User: The target is a DUF4296 domain-containing protein from Pseudochryseolinea flava, paired with a 69-residue minibinder.

Target sequence: MAFRTKFILTSLLLIVISCDKKGTDETKHAVSMNQRTANYDSLIRGVTIKGDTNAYDELFYGLIELAPKERVDSILYYSRIMAERFNYPRAYYDHLDVLCEKNKIKFDRLYNLDLTSVDNQSRKTIVEWLNRMLSDKMITQEEFYSVKK

Starting binder: RRRFFDRMYKEFFEEMGESEEAQELFREIFREFFESREIRERFEERMSDEELERLRDLIFRRIRREVEG

Folding the sequences together gives this model.
Amino acid sequence: MAFRTKFILTSLLLIVISCDKKGTDETKHAVSMNQRTANYDSLIRGVTIKGDTNAYDELFYGLIELAPKERVDSILYYSRIMAERFNYPRAYYDHLDVLCEKNKIKFDRLYNLDLTSVDNQSRKTIVEWLNRMLSDKMITQEEFYSVKK
Amino acid sequence: RRRFFDRMYKEFFEEMGESEEAQELFREIFREFFESREIRERFEERMSDEELERLRDLIFRRIRREVEG
Repeated sequence: MAFRTKFILTSLLLIVISCDKKGTDETKHAVSMNQRTANYDSLIRGVTIKGDTNAYDELFYGLIELAPKERVDSILYYSRIMAERFNYPRAYYDHLDVLCEKNKIKFDRLYNLDLTSVDNQSRKTIVEWLNRMLSDKMITQEEFYSVKK
Repeated sequence: RRRFFDRMYKEFFEEMGESEEAQELFREIFREFFESREIRERFEERMSDEELERLRDLIFRRIRREVEG
């Protein structure tokens, strides 16, 4: 661990202690950006074949680091698989988030989501996904109707 | 569903993603303190939106300070 990293980690320790951090398994190893790249094949198989939620979560954080177009396209692809085939709740929200990002909308909460400025075709795509989330019980009717459309 | 840590990760790479040193520091902090989904959920359960925003600002400010100084 680099000396600067130790300073930052030491400073953050007080915050973590005050939140009663649950211990992380000591055998879990930190994964760097370079190690994550070398491991992508295994993570992709975990997602596309097995619907492994831990593999998806790890893959997601690697994908978030990509340039915006690649990030959007990649997360759209893998999140759709995890949502439609494996019904992973997080993936429904990840898919919505990047659909919104593609349309220059910052998605935070459904209650704050406003699609009125989006072109008609893109709004239809987003609303269709919201309807799927409702049908699959990933959101409530209240949440669905709170979205300005 | 709260998505604070996903947003913080994305915001970091948008704001500071051109610095390799900053990226490595952030990944190491995230891995050390926030890698576990259970831990991230506990932070989101116990901290208000305002407290979480202060945590984000603290992390980003400390990393910025390290790479600049």

What is the site like?

Reply: It is mostly helical, mixing hydrophobic side chains with charges of both signs. All structures and outcomes here come from comparing computed predictions, not from measurements.

User: Binder Asp6, in helix 1, touches target Phe60, hydrogen-bonds to Tyr61 and salt-bridges Arg90, with like-charged Asp94 nearby. If we swap in p.Asp6Pro, does the binder hold on any differently?

Reply: Yes, its predicted hold is far weaker, with no reliable placement on the target. Losing aspartate's polar contacts may be costly in this parent.

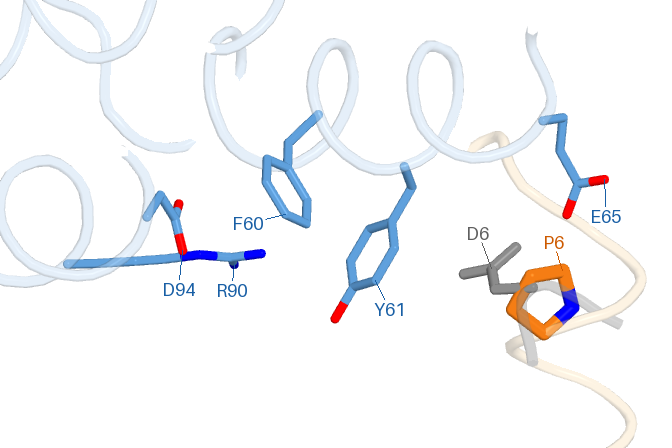
Binder p.Asp6Pro, old side chain gray and new orange, with target Phe60, Tyr61, Arg90 and Asp94 in blue. Only one of the repeated predictions is pictured each time, with dashes for its possible hydrogen bonds; the text counts only contacts that most of the models share.

User: Binder Leu55, in helix 4, has no consistent target contact. Give me a call on p.Leu55Trp: keep, cut or indifferent?

Reply: Cut; predicted binding worsens greatly, and no clear bound arrangement emerges. Bulky tryptophan might disturb the binder's own packing.

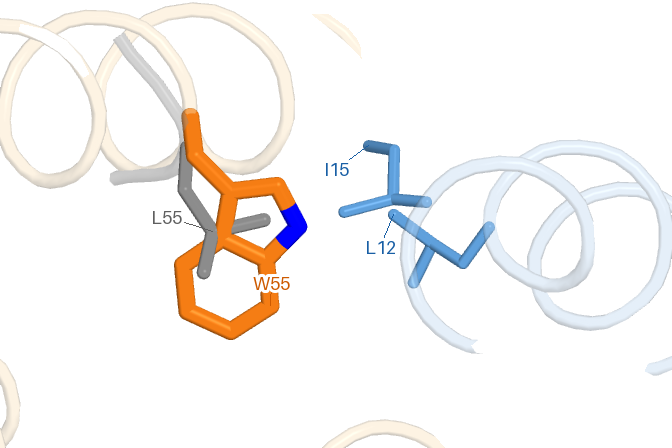
Binder p.Leu55Trp, overlaid on the parent's pose, with target Leu12 and Ile15.

User: Binder Arg2, in the opening loop, and Glu38 and Arg46, in helix 3, lack stable target contacts. Gain, loss or no change from p.Arg2Lys, p.Glu38Lys and p.Arg46Gln together?

Reply: A large predicted loss, with uncertain placement. The contacts don't explain it, and no mutation can be singled out.

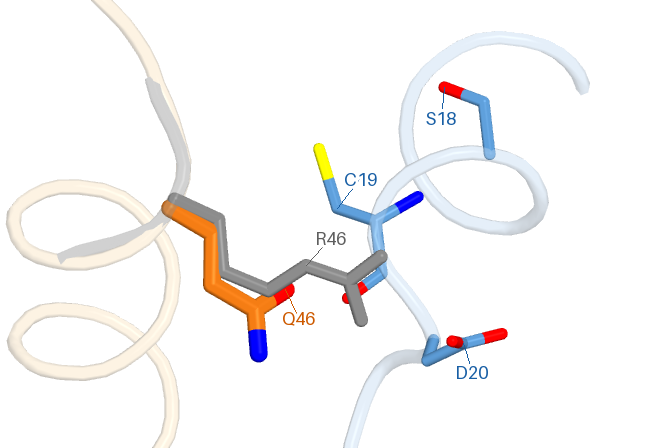
Binder p.Arg46Gln, overlaid on the parent's pose, with target Ser18, Cys19 and Asp20.

User: Binder Arg37, in helix 3, salt-bridges target Asp57 and hydrogen-bonds to Asn54 and Tyr88. Does p.Arg37His improve binding, or is it a liability?

Reply: Neither; it's predicted to be about neutral, so the parent stays. His37 makes no lasting contact, but the binder shifts and its Arg62 meets target Phe7. Arg37's bonds appear dispensable.

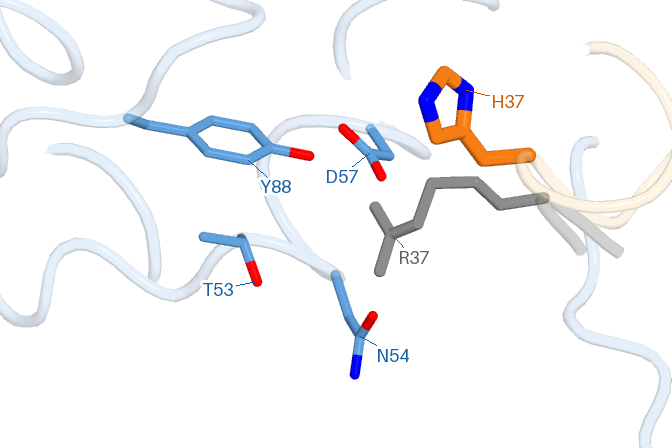
Binder p.Arg37His with target Asn54, Asp57 and Tyr88.

User: Binder Asp6 pairs with target Arg90. Binder Tyr9, in helix 1, lies against target Tyr61 and Ile64 and hydrogen-bonds to Glu65, which binder Arg27 salt-bridges from helix 2. Are p.Asp6Tyr, p.Tyr9Ile and p.Arg27Val together a help, a hindrance or neither?

Reply: A major hindrance to predicted binding, leaving no dependable pose. Removing two polar partners of target Glu65 may contribute, though the effects aren't separated.

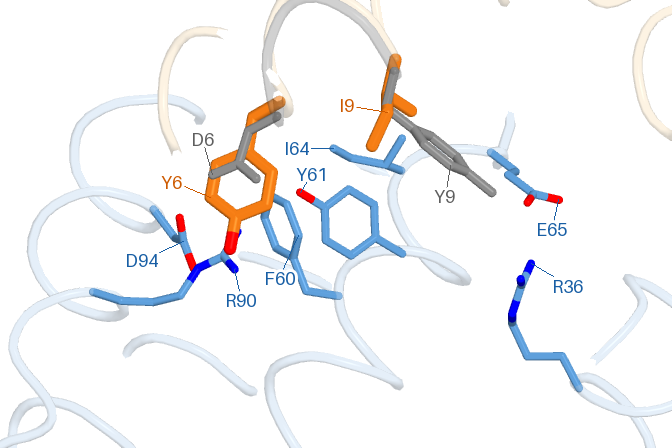
Binder p.Asp6Tyr and p.Tyr9Ile, overlaid on the parent's pose, with target Tyr61, Ile64, Glu65 and Arg90.

User: Back to binder Asp6, bonded to target Tyr61 and Arg90. Does swapping in p.Asp6Gln change the hold?

Reply: Yes, the modelled hold weakens. Gln6 rests against target Phe60 and Arg90, and the binder shifts, bringing its Phe13 onto target Ile64. Here, the new packing apparently cannot replace the lost salt bridge and hydrogen bond.

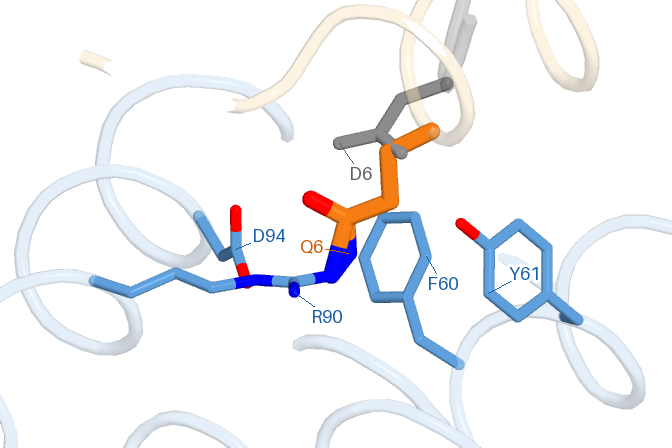
Binder p.Asp6Gln with target Phe60, Tyr61 and Arg90.

User: Binder Arg27 pairs with target Glu65 but also sits near positive target Arg36. Keep, cut or indifferent on p.Arg27Gln?

Reply: Cut; predicted binding is far worse, and placement becomes unreliable. Neutral glutamine removes both attraction and repulsion, suggesting the salt bridge matters more.

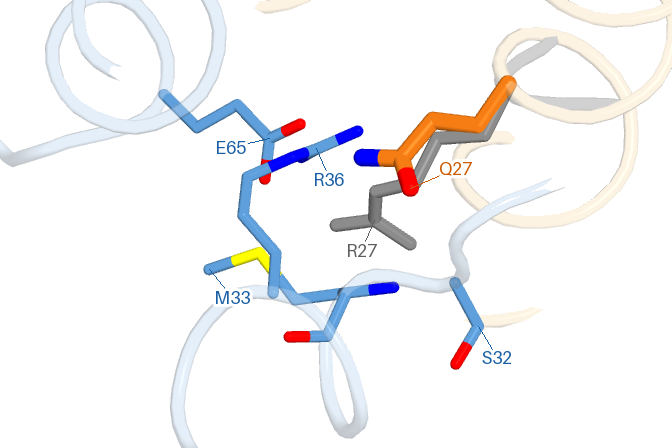
Binder p.Arg27Gln, overlaid on the parent's pose, with target Arg36 and Glu65.

User: Binder Arg31, in helix 2, only grazes target His29, Val31 and Ser32. Gain, loss or no change from p.Arg31Tyr?

Reply: A large computed loss, without a trustworthy pose. Such faint contacts don't account for it.

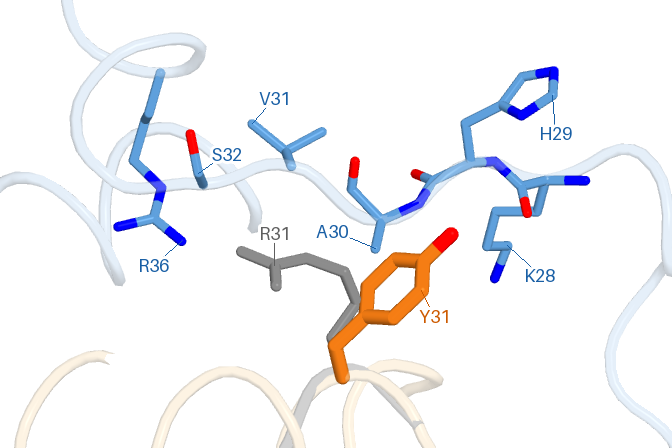
Binder p.Arg31Tyr, overlaid on the parent's pose, with target His29, Val31 and Ser32.

User: Binder Phe33, in helix 2, sits against target Leu12 and Val16. Does p.Phe33Leu improve binding, or is it a liability?

Reply: It improves predicted binding, and this mutant becomes the parent. Leu33 keeps the contact with target Val16, while binder Lys10 loses its salt bridge to target Asp97. A smaller hydrophobic side chain may fit this aliphatic surface more comfortably.

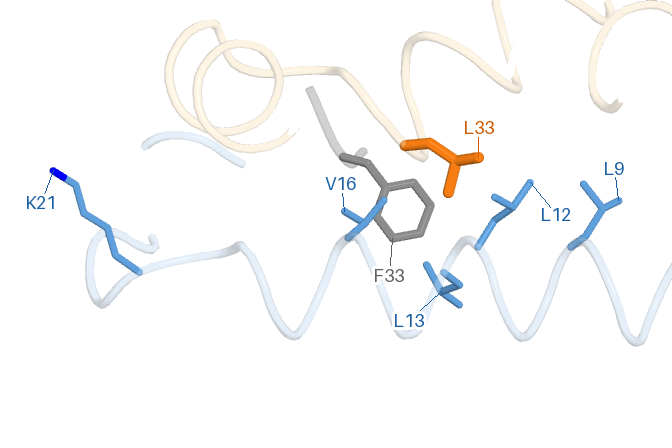
Binder p.Phe33Leu with target Leu12, Leu13 and Val16.

User: Binder Arg1, in the opening loop, brushes target Pro89 and Tyr93. Binder Asp6 still bonds to target Tyr61 and Arg90, and binder Arg61, in helix 4, has no regular target partner. Your verdict on p.Arg1Glu, p.Asp6Pro and p.Arg61Glu: help, hindrance or neither?

Reply: A severe predicted hindrance, so the parent stays. The binder has no well-defined placement, and the loss cannot be assigned to one mutation.

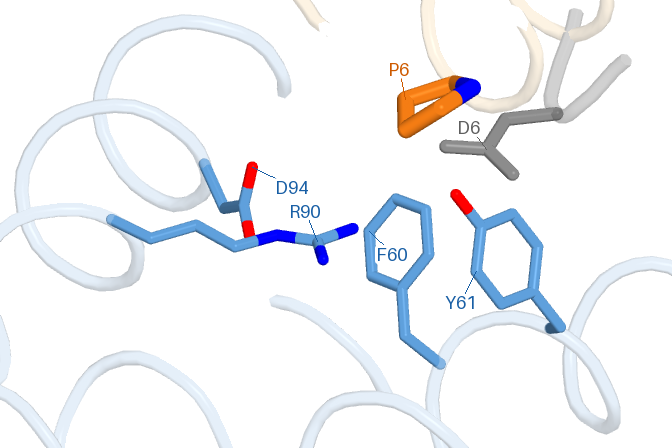
Binder p.Asp6Pro with target Phe60, Tyr61, Arg90 and Asp94.

User: Binder Glu32, in helix 2, also lacks a regular target partner. If we swap in p.Glu32Arg with p.Arg1Glu and p.Asp6Pro, does the hold change?

Reply: Yes, it is predicted to hold better, and all three carry forward. The binder shifts: its Glu1 meets target Tyr93, Pro6 meets target Phe60, and Arg32 meets target Ile15. Binder Arg3 reaches target Phe107 and binder Arg40 salt-bridges target Asp57. However, binder Leu33 and Phe43 leave target Val16, and binder Arg2 nears like-charged target Arg109.

This mutant differs from the previous one only at positions 32 and 61, so gaining Arg32, retaining Arg61 or both may explain the contrast. Proline at position 6 seems acceptable in this context.

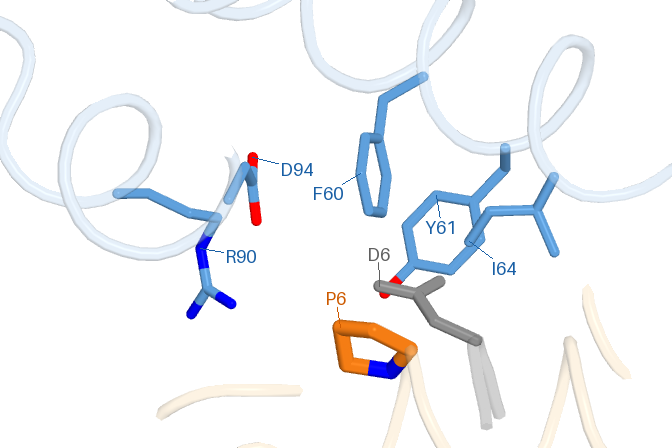
Binder p.Asp6Pro with target Phe60, Tyr61, Ile64 and Arg90.

User: In this parent, binder Arg37 salt-bridges target Asp57 and hydrogen-bonds to Thr53 and Tyr88. Keep, cut or indifferent on p.Arg37Gln?

Reply: Keep; predicted binding improves, making this the parent. Gln37 lies against target Asp57 and Arg90. Binder Pro6 and Arg40 gain contact with target Tyr61, and binder Leu33 with target Leu13, although Arg40 loses its salt bridge. A neutral amide may sit between the target's opposite charges more easily than arginine.

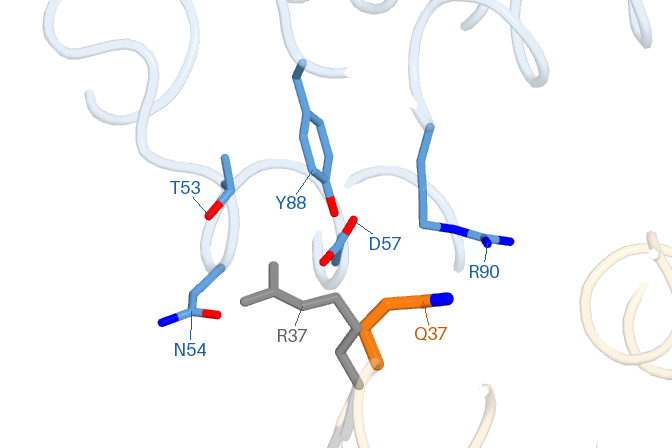
Binder p.Arg37Gln with target Thr53, Asp57, Tyr88 and Arg90.

User: Binder Leu58 and Ile59, in helix 4, both touch target Leu13, while binder Ile39, in helix 3, has no persistent target contact. Gain, loss or no change from p.Ile39Ser, p.Leu58Ala and p.Ile59Val?

Reply: A large predicted loss. The binder sits differently, and none of the new residues consistently reaches the target. Trimming these hydrophobic side chains may weaken both the interface and the binder's core.

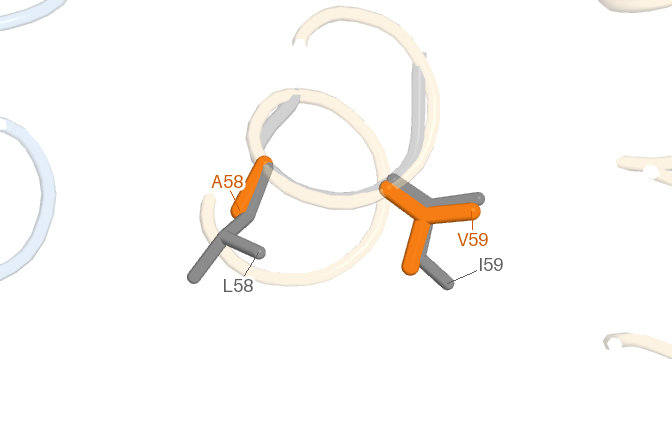
Binder p.Leu58Ala and p.Ile59Val, with the parent overlaid on the mutant's pose.

User: Binder Glu15, in helix 1, makes no sustained target contact. Does p.Glu15Lys improve binding, or is it a liability?

Reply: It's a serious predicted liability. The binder adopts another pose, with Lys15 also lacking a target partner. Direct contacts offer no explanation.

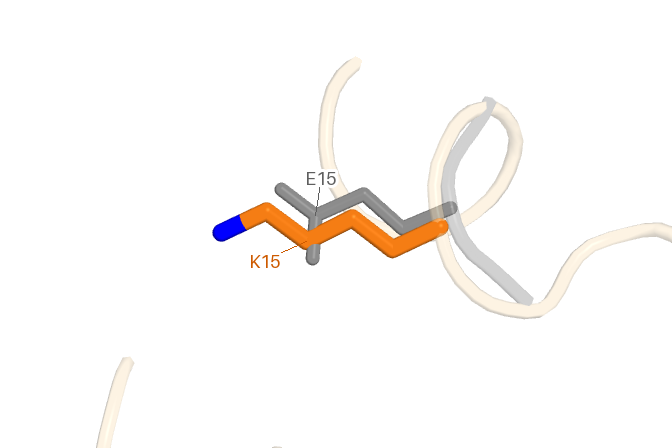
Binder p.Glu15Lys, with the parent overlaid on the mutant's pose.

User: Binder Leu58 rests on target Leu13. Is p.Leu58Ala alone a help, a hindrance or neither?

Reply: A major hindrance to modelled binding, with no reliable pose. Alanine is probably too short to supply leucine's packing. This mutation could suffice to explain the triple mutant's loss, though that doesn't clear the other two.

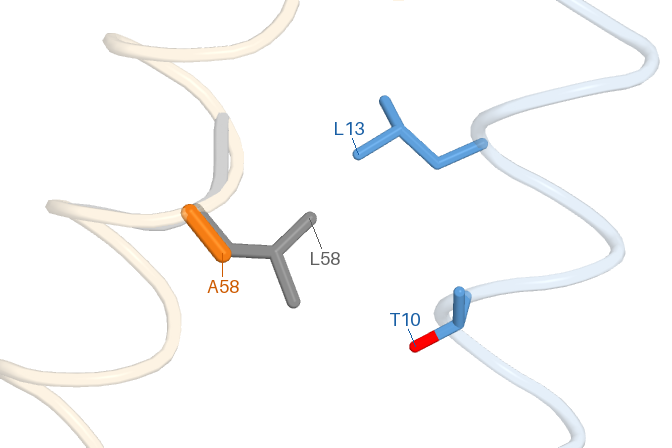
Binder p.Leu58Ala, overlaid on the parent's pose, with target Thr10 and Leu13.

User: Binder Arg62, in helix 4, lies along target Leu14 and Ile17. If we swap in p.Arg62Glu, does the binder hold on differently?

Reply: Yes, its expected hold is far weaker and its placement uncertain. Arginine's long aliphatic stem may cover those hydrophobic residues in a way that shorter, negative glutamate cannot.

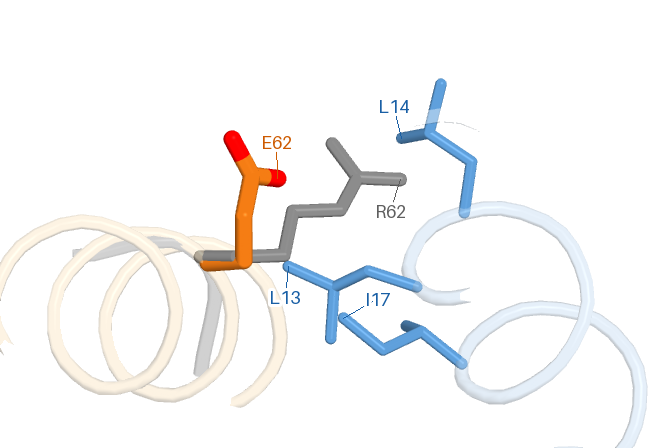
Binder p.Arg62Glu, overlaid on the parent's pose, with target Leu13, Leu14 and Ile17.

User: Which design is best overall?

Reply: The one carrying p.Arg1Glu, p.Asp6Pro, p.Glu32Arg, p.Phe33Leu and p.Arg37Gln. Its predicted binding is far better than the starting binder's, and its interface is modelled with confidence.

Final binder: ERRFFPRMYKEFFEEMGESEEAQELFREIFRRLFESQEIRERFEERMSDEELERLRDLIFRRIRREVEG

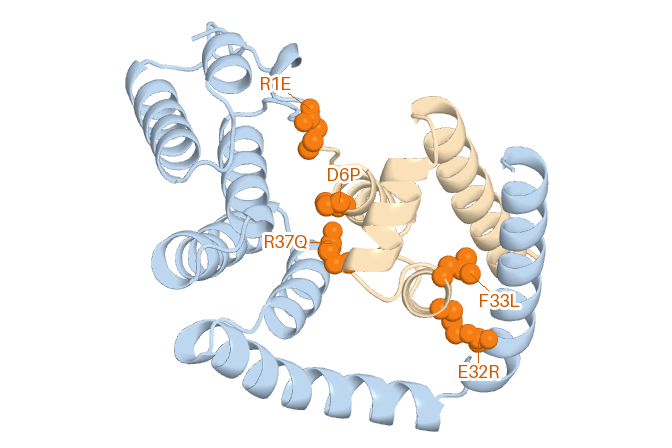
The final complex, target pale blue and binder pale orange, with side chains that differ from the start as orange spheres.

User: What does this target want from a binder?

Reply: The predictions favor covering two surfaces. Along the target's hydrophobic helix from Leu12 to Ile17, they favor binder leucine over phenylalanine at 33, leucine over alanine at 58, and arginine over glutamate at 62. Binder Ile29, Arg32 and Ile59 also touch this stretch.

Around target Phe60 and Tyr61, they favor packing bordered by complementary polar groups. Binder Tyr9 and positive Arg27 engage target Glu65, and neutral Gln37 sits by target Asp57 and Arg90. Binder Arg3, Lys10 and Glu14 add salt bridges whose individual worth is untested. Position 6 depends on context: aspartate is preferred in the starting binder, and proline succeeds only alongside other mutations.

The predictions argue against neutralizing binder Arg27, shrinking Leu58 or reversing Arg62's charge. They also caution against assuming that positions with little target contact are free to change, since single mutations at binder Glu15, Arg31 and Leu55 each sharply weaken predicted binding.